User: The target is a bacterial glycoside hydrolase family protein.

Target sequence: MGDSYTVAQCKDILGDSLKEFETGMRTCMKQPDQVPSGAYVAFLSFTYNVGTGALCKSTLTRKLNSGDVVGACNALPKWDKAAGIRLPDLTKRRTAERALCLNGIRT

Starting nanobody: EVQLVESGGGLVQPGGSLTLSCAASGFTVSSYIMAWYRQAPGKKRELVAFIFFDGEAGYMDSVKGRFTISRDNAKNSVYLQMNSLRAEDTAVYYCAALPDITGVDSWGQGTLVTVSS

Here is the predicted structure of the unmutated complex.
Amino acid sequence: MGDSYTVAQCKDILGDSLKEFETGMRTCMKQPDQVPSGAYVAFLSFTYNVGTGALCKSTLTRKLNSGDVVGACNALPKWDKAAGIRLPDLTKRRTAERALCLNGIRT
Amino acid sequence: EVQLVESGGGLVQPGGSLTLSCAASGFTVSSYIMAWYRQAPGKKRELVAFIFFDGEAGYMDSVKGRFTISRDNAKNSVYLQMNSLRAEDTAVYYCAALPDITGVDSWGQGTLVTVSS
Repeated sequence: MGDSYTVAQCKDILGDSLKEFETGMRTCMKQPDQVPSGAYVAFLSFTYNVGTGALCKSTLTRKLNSGDVVGACNALPKWDKAAGIRLPDLTKRRTAERALCLNGIRT
Repeated sequence: EVQLVESGGGLVQPGGSLTLSCAASGFTVSSYIMAWYRQAPGKKRELVAFIFFDGEAGYMDSVKGRFTISRDNAKNSVYLQMNSLRAEDTAVYYCAALPDITGVDSWGQGTLVTVSS
């Protein structure tokens, strides 16, 4: 189980990358352990796409930290641009992340 | 020192294919959103494709289905596979690095692609 493998370590690199983004996300959340689990996953998906810098300076984070989780979910669709250019694939992704986020609050 | 070096440009006939490479040094490509832009003579630099932190790719409509962006973390490089090339694809192609989705931090020097018979 705790066996060390040189080849198997490559598969863990993908998980380590996600953990770095999760760690970054948590640094700007006041109460990350109190975020509803589905909303948490949606925010992590967002952070892993756009970067921790964008997350931390976003309206999403400000609303979350003020206790407005629904408002944080609803801030996701605003992030449909890369370097100021709207991308339809980002719009589609943000819509799905918002849906996941809002459904996570209900359950 | 952060550097982006594009290569692989050249002369190609319409309908042809070409692979552009962007070798990065001074940073790890997986820690950035990586992008390809292009600038045709007399035109503004325009976005072509992005590859995000999680490996998801995005394309402008003008190249969707013809171009593929990819990332090789072991070689610290980003690629643009260009198929079904057209005269309007003629441009200098630039690799760009974005620390997050909001803006470009670094540019390469560019590599010229000419699509002509």

All structures and binding effects here are computed, not measured.

Numbering each chain sequentially, what does the binder replacement E56→S in CDR2 do?

Model: It is expected to enhance affinity. E56 forms a salt bridge with target R93, and the shorter, neutral serine hydrogen-bonds to the same arginine, so a charge seems unnecessary here. This mutant becomes the incumbent, the design on which the next replacement is made.

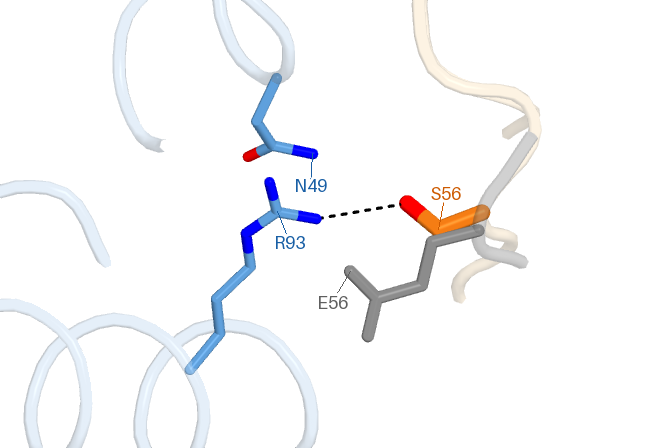
E56→S near target N49 and R93, with the old side chain gray, the new one orange and target residues blue. The close-ups each come from a single predicted structure, whose polar contacts are dashed; the text counts only contacts that most of the models share.

User: What about F52→H, also in CDR2?

Model: Predicted binding is greatly reduced. F52 rests against target N49, A82 and L90, whereas the histidine mutant has no reliable modelled placement. A smaller, more polar ring probably suits this largely nonpolar patch poorly. The incumbent stays.

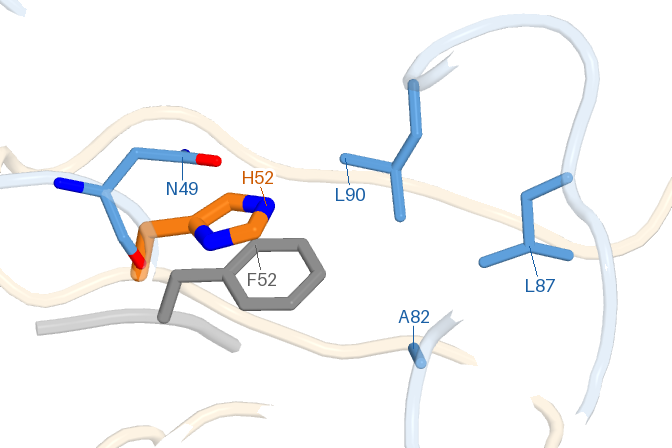
F52→H with target N49, A82, L87 and L90.

User: How does D100→L in CDR3 fare?

Model: Computed binding goes down sharply, so D100 stays. The aspartate lies against target A54 and forms a salt bridge with target K57. Leucine cannot pair with that charge, a plausible cause, although the mutant's binding geometry is uncertain.

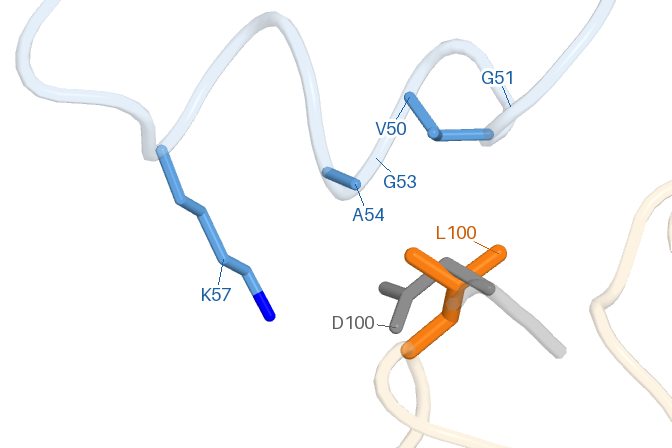
D100→L with target V50, G53, A54 and K57.

User: And T102→W, further along that loop?

Model: This is expected to hurt badly and is not kept. T102 sits against target W79. No dependable arrangement emerges with tryptophan, whose double ring may be too large for the space.

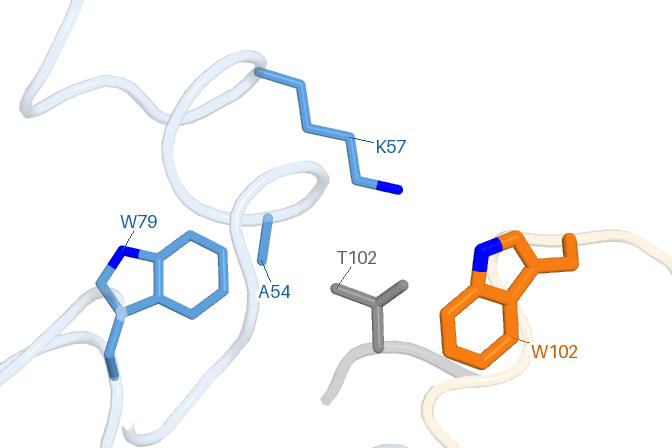
T102→W laid onto the incumbent's pose, with target A54, K57 and W79.

User: What happens with D100→R?

Model: It is expected to reduce affinity greatly, and the incumbent stands. The new contacts cannot be established, but arginine would put a positive charge near target K57, potentially turning the aspartate's attraction into repulsion.

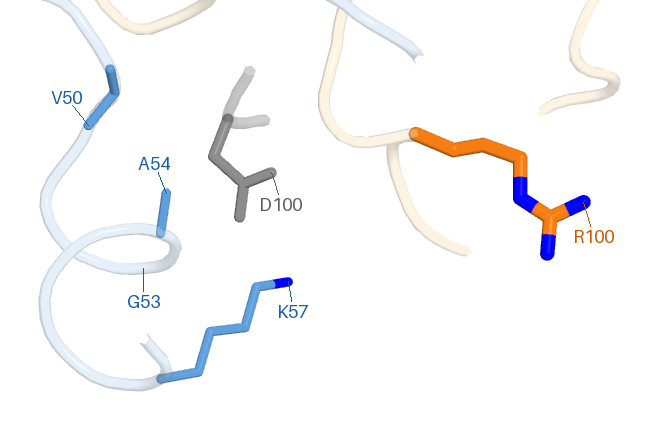
D100→R laid onto the incumbent's pose, with target V50, A54 and K57.

User: And D100→G?

Model: Computed binding again falls steeply, with no trustworthy pose. Glycine has no side chain to offer target A54 or K57. Since hydrophobic, positive and minimal residues all fare badly, the likeliest common cause is the missing carboxylate. D100 is retained.

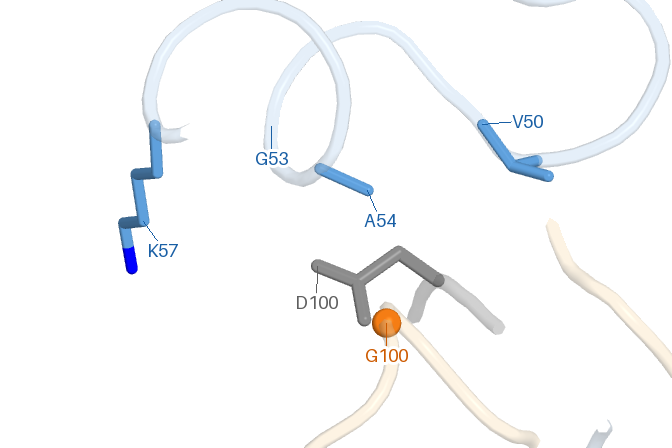
D100→G with target V50, G53, A54 and K57.

User: What does L98→M do in CDR3?

Model: Predicted binding is improved. Leucine only grazes target A83, while methionine settles against it, probably because its unbranched, flexible chain reaches farther. The gain comes even though binder S56 loses its hydrogen bond to target R93. The incumbent now carries E56→S + L98→M.

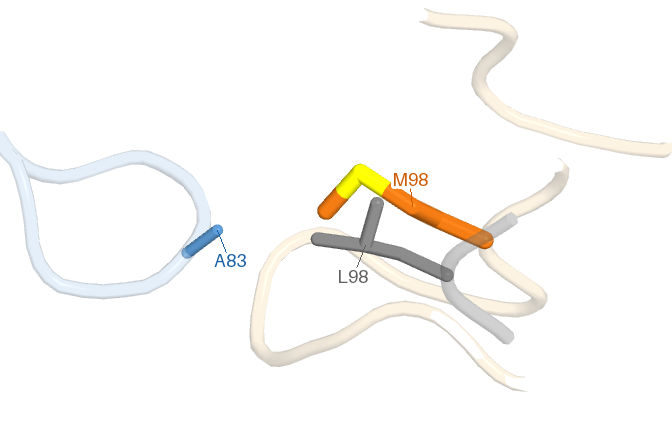
L98→M with target A83.

User: How does T102→V compare?

Model: Computed binding goes down, so T102 stays. Valine is similar in size but lacks the hydroxyl. Where threonine fits against target W79, valine only brushes W79, A83 and G84. Binder S56 regains its hydrogen bond to target R93, but binder D100 loses its salt bridge with target K57. Threonine may therefore help position the loop.

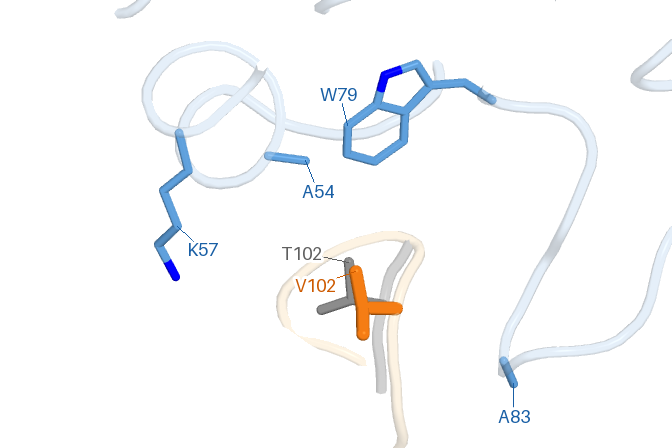
T102→V with target A54, K57, W79 and A83.

User: What about I33→N in CDR1?

Model: Predicted binding is much reduced, and the mutant is set aside. In the incumbent, I33 makes only light contact with target N49 and V50. Asparagine adds a hydrogen bond to the backbone of N49, but binder F50 loses its packing against target L87. Isoleucine may support neighbouring binder side chains in a way the new bond cannot make up for.

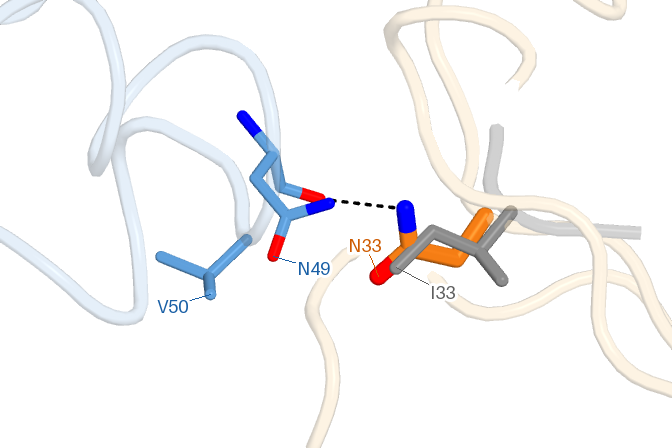
I33→N with target N49 and V50.

User: And I101→L in CDR3?

Model: It is expected to hurt severely. I101 makes backbone-to-backbone hydrogen bonds with target V50 and A83 and nestles among target V50, W79, K81 and A82. The leucine mutant cannot be placed with confidence. As the two residues are isomers, the position of the branch seems to matter beyond hydrophobicity alone. I101 remains.

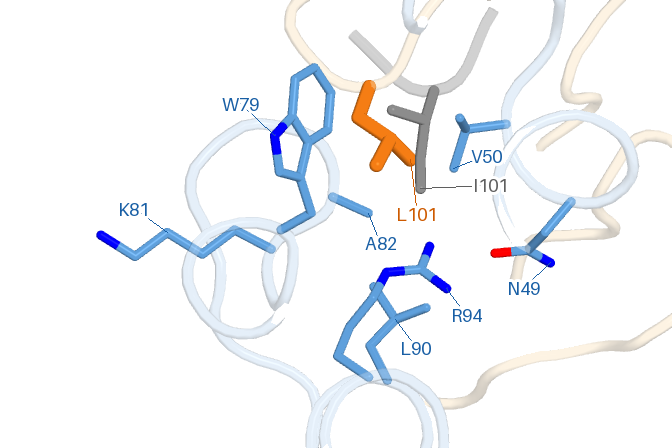
I101→L with target V50, W79, K81, A82 and L90.

User: What is the effect of A57→T in CDR2?

Model: Computed binding goes up. Both alanine and threonine merely skim target D89, so the contacts do not explain the gain. The incumbent becomes E56→S + A57→T + L98→M.

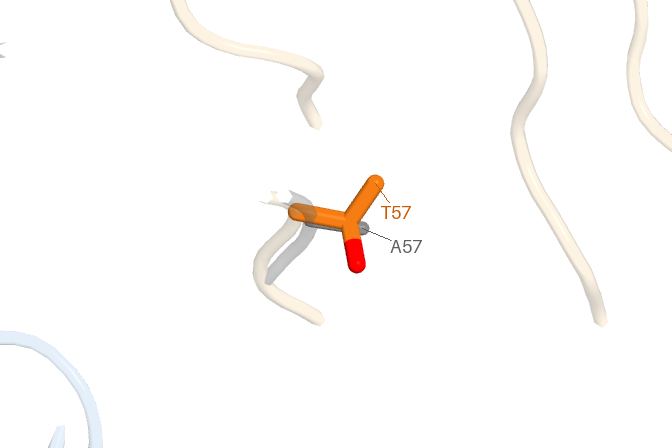
A57→T, with no target residue close enough to be drawn.

User: How about F53→G in the same loop?

Model: Affinity is expected to drop a great deal, so F53 is kept. Its ring lies against target F21, Y48, V50 and G51, while glycine retains only faint contact with F21 and Y48. A new hydrogen bond from binder S31 to target E20 apparently cannot compensate for the lost packing.

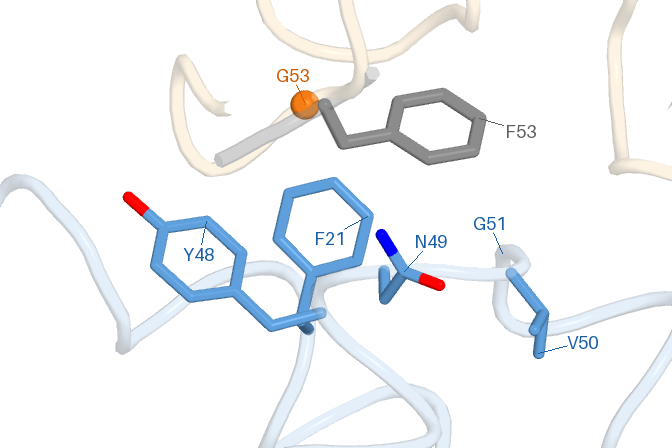
F53→G with target F21, Y48, V50 and G51.

User: And F53→W?

Model: Here too, predicted binding is greatly reduced. Tryptophan keeps the phenylalanine's partners and adds target N49. Elsewhere, binder I101 gains contact with target L90, while binder F52 loses its packing on target A82. The larger ring may disturb its neighbours, and together with the glycine mutant this suggests that phenylalanine is about the size that fits. The incumbent holds.

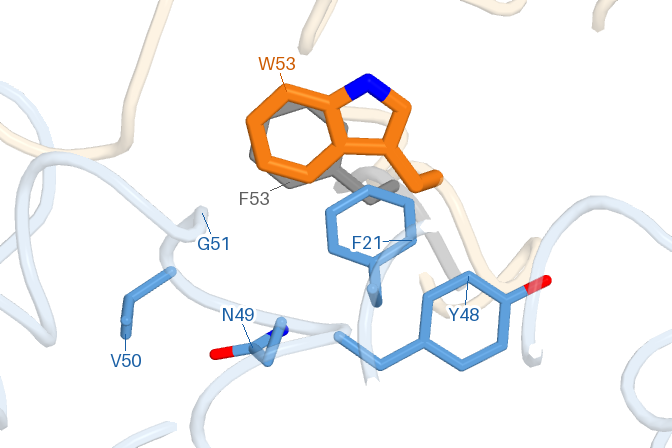
F53→W with target F21, Y48, N49, V50 and G51.

User: What does D54→P in CDR2 do?

Model: It is expected to reduce affinity heavily and is not carried forward. D54 leans on target Y48, shares a backbone hydrogen bond with it and forms a salt bridge with target R93. The mutant's pose is uncertain, but proline removes both the charge and the backbone NH and constrains the loop, any of which could contribute.

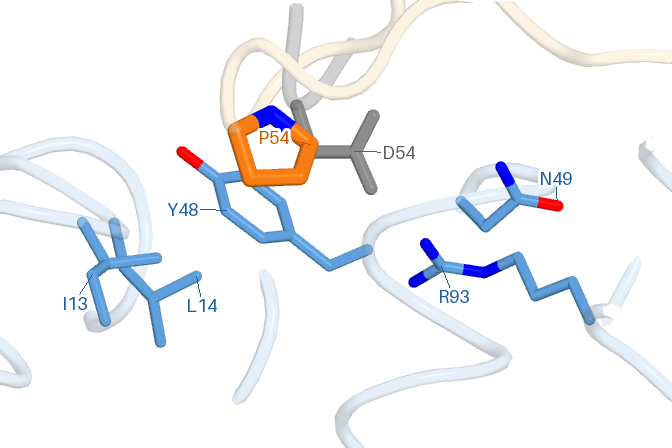
D54→P with target Y48, N49 and R93.

User: And F52→P?

Model: Predicted binding is reduced. Proline keeps contact with target N49 but gives up A82 and L90. Binder F50 and I101 now meet target L90, perhaps partly covering for the missing ring, while packing is lost between binder M60 and target I85 and between binder I101 and target K81. As with histidine, the likely problem is the loss of a broad nonpolar surface. F52 stays.

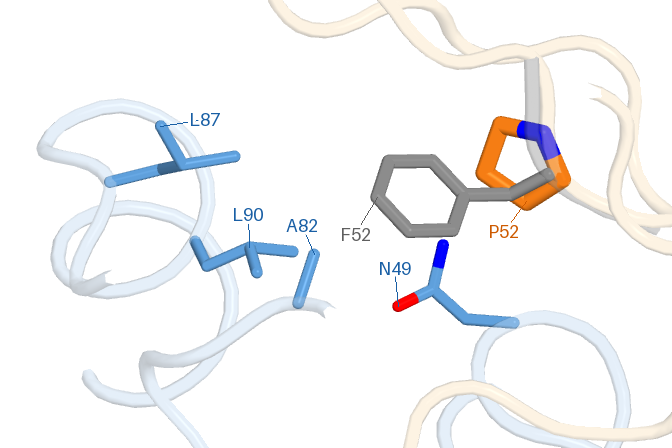
F52→P with target N49, A82, L87 and L90.

User: How does G58→S in CDR2 fare?

Model: It is expected to help and joins the incumbent. Glycine has only marginal contact with target L87, whereas serine sits against target D89 and hydrogen-bonds to it. That interaction seems to outweigh the loss of binder K64's salt bridge with D89 and of binder M60's packing against target I85.

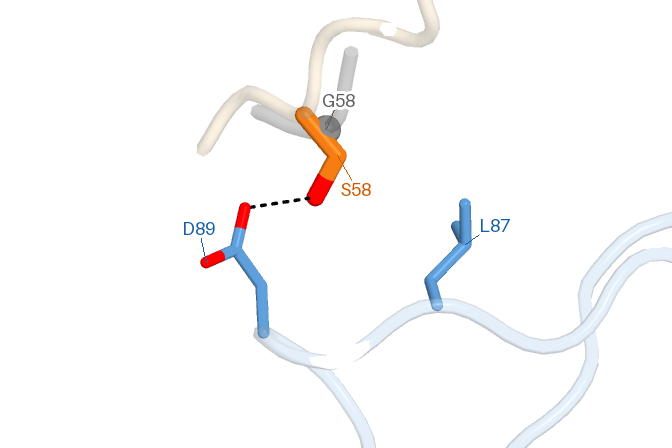
G58→S with target L87 and D89.

User: Which design ranks best overall?

Model: The one carrying E56→S + A57→T + G58→S + L98→M. Its predicted binding is greatly improved over the start, and its interface is modelled with confidence.

Final nanobody: EVQLVESGGGLVQPGGSLTLSCAASGFTVSSYIMAWYRQAPGKKRELVAFIFFDGSTSYMDSVKGRFTISRDNAKNSVYLQMNSLRAEDTAVYYCAAMPDITGVDSWGQGTLVTVSS

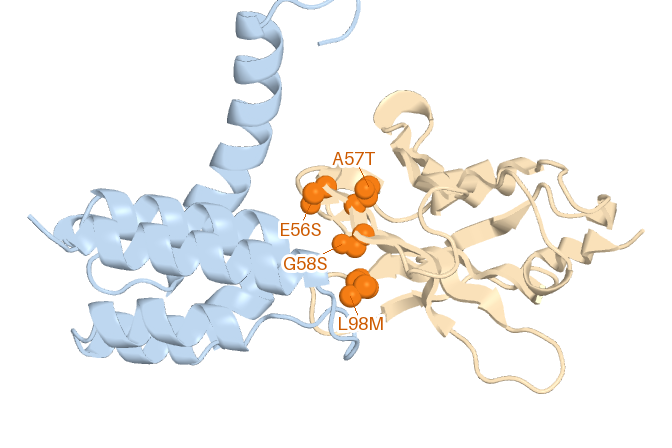
The whole final complex, with the target pale blue, the binder pale orange and the side chains that differ from the start as orange spheres.

User: What does this target want from a binder?

Model: The predictions favor a closely fitted hydrophobic core from CDR2 and CDR3. Binder F52 covers target A82 and L90, and binder F53 covers target F21 and Y48 through G51. Binder I101 fits among target V50, W79, K81, A82 and L90, anchored by backbone hydrogen bonds. Binder L47 and F50 add packing against target I85, A82 and L87, though no mutant tests them.

Around that core, they favor aspartates at binder positions 54 and 100, facing target R93 and K57 respectively, with methionine at 98 reaching target A83 and threonine at 102 against target W79. Small hydroxyl-bearing residues are preferred at binder positions 56 to 58, where S58 bonds to target D89.

They disfavor removing either aspartate, putting proline at 52 or 54, making 33 or 52 more polar, swapping F53 for glycine or tryptophan, and adding bulk at 102. Even close substitutes such as I101→L and T102→V are expected to reduce affinity.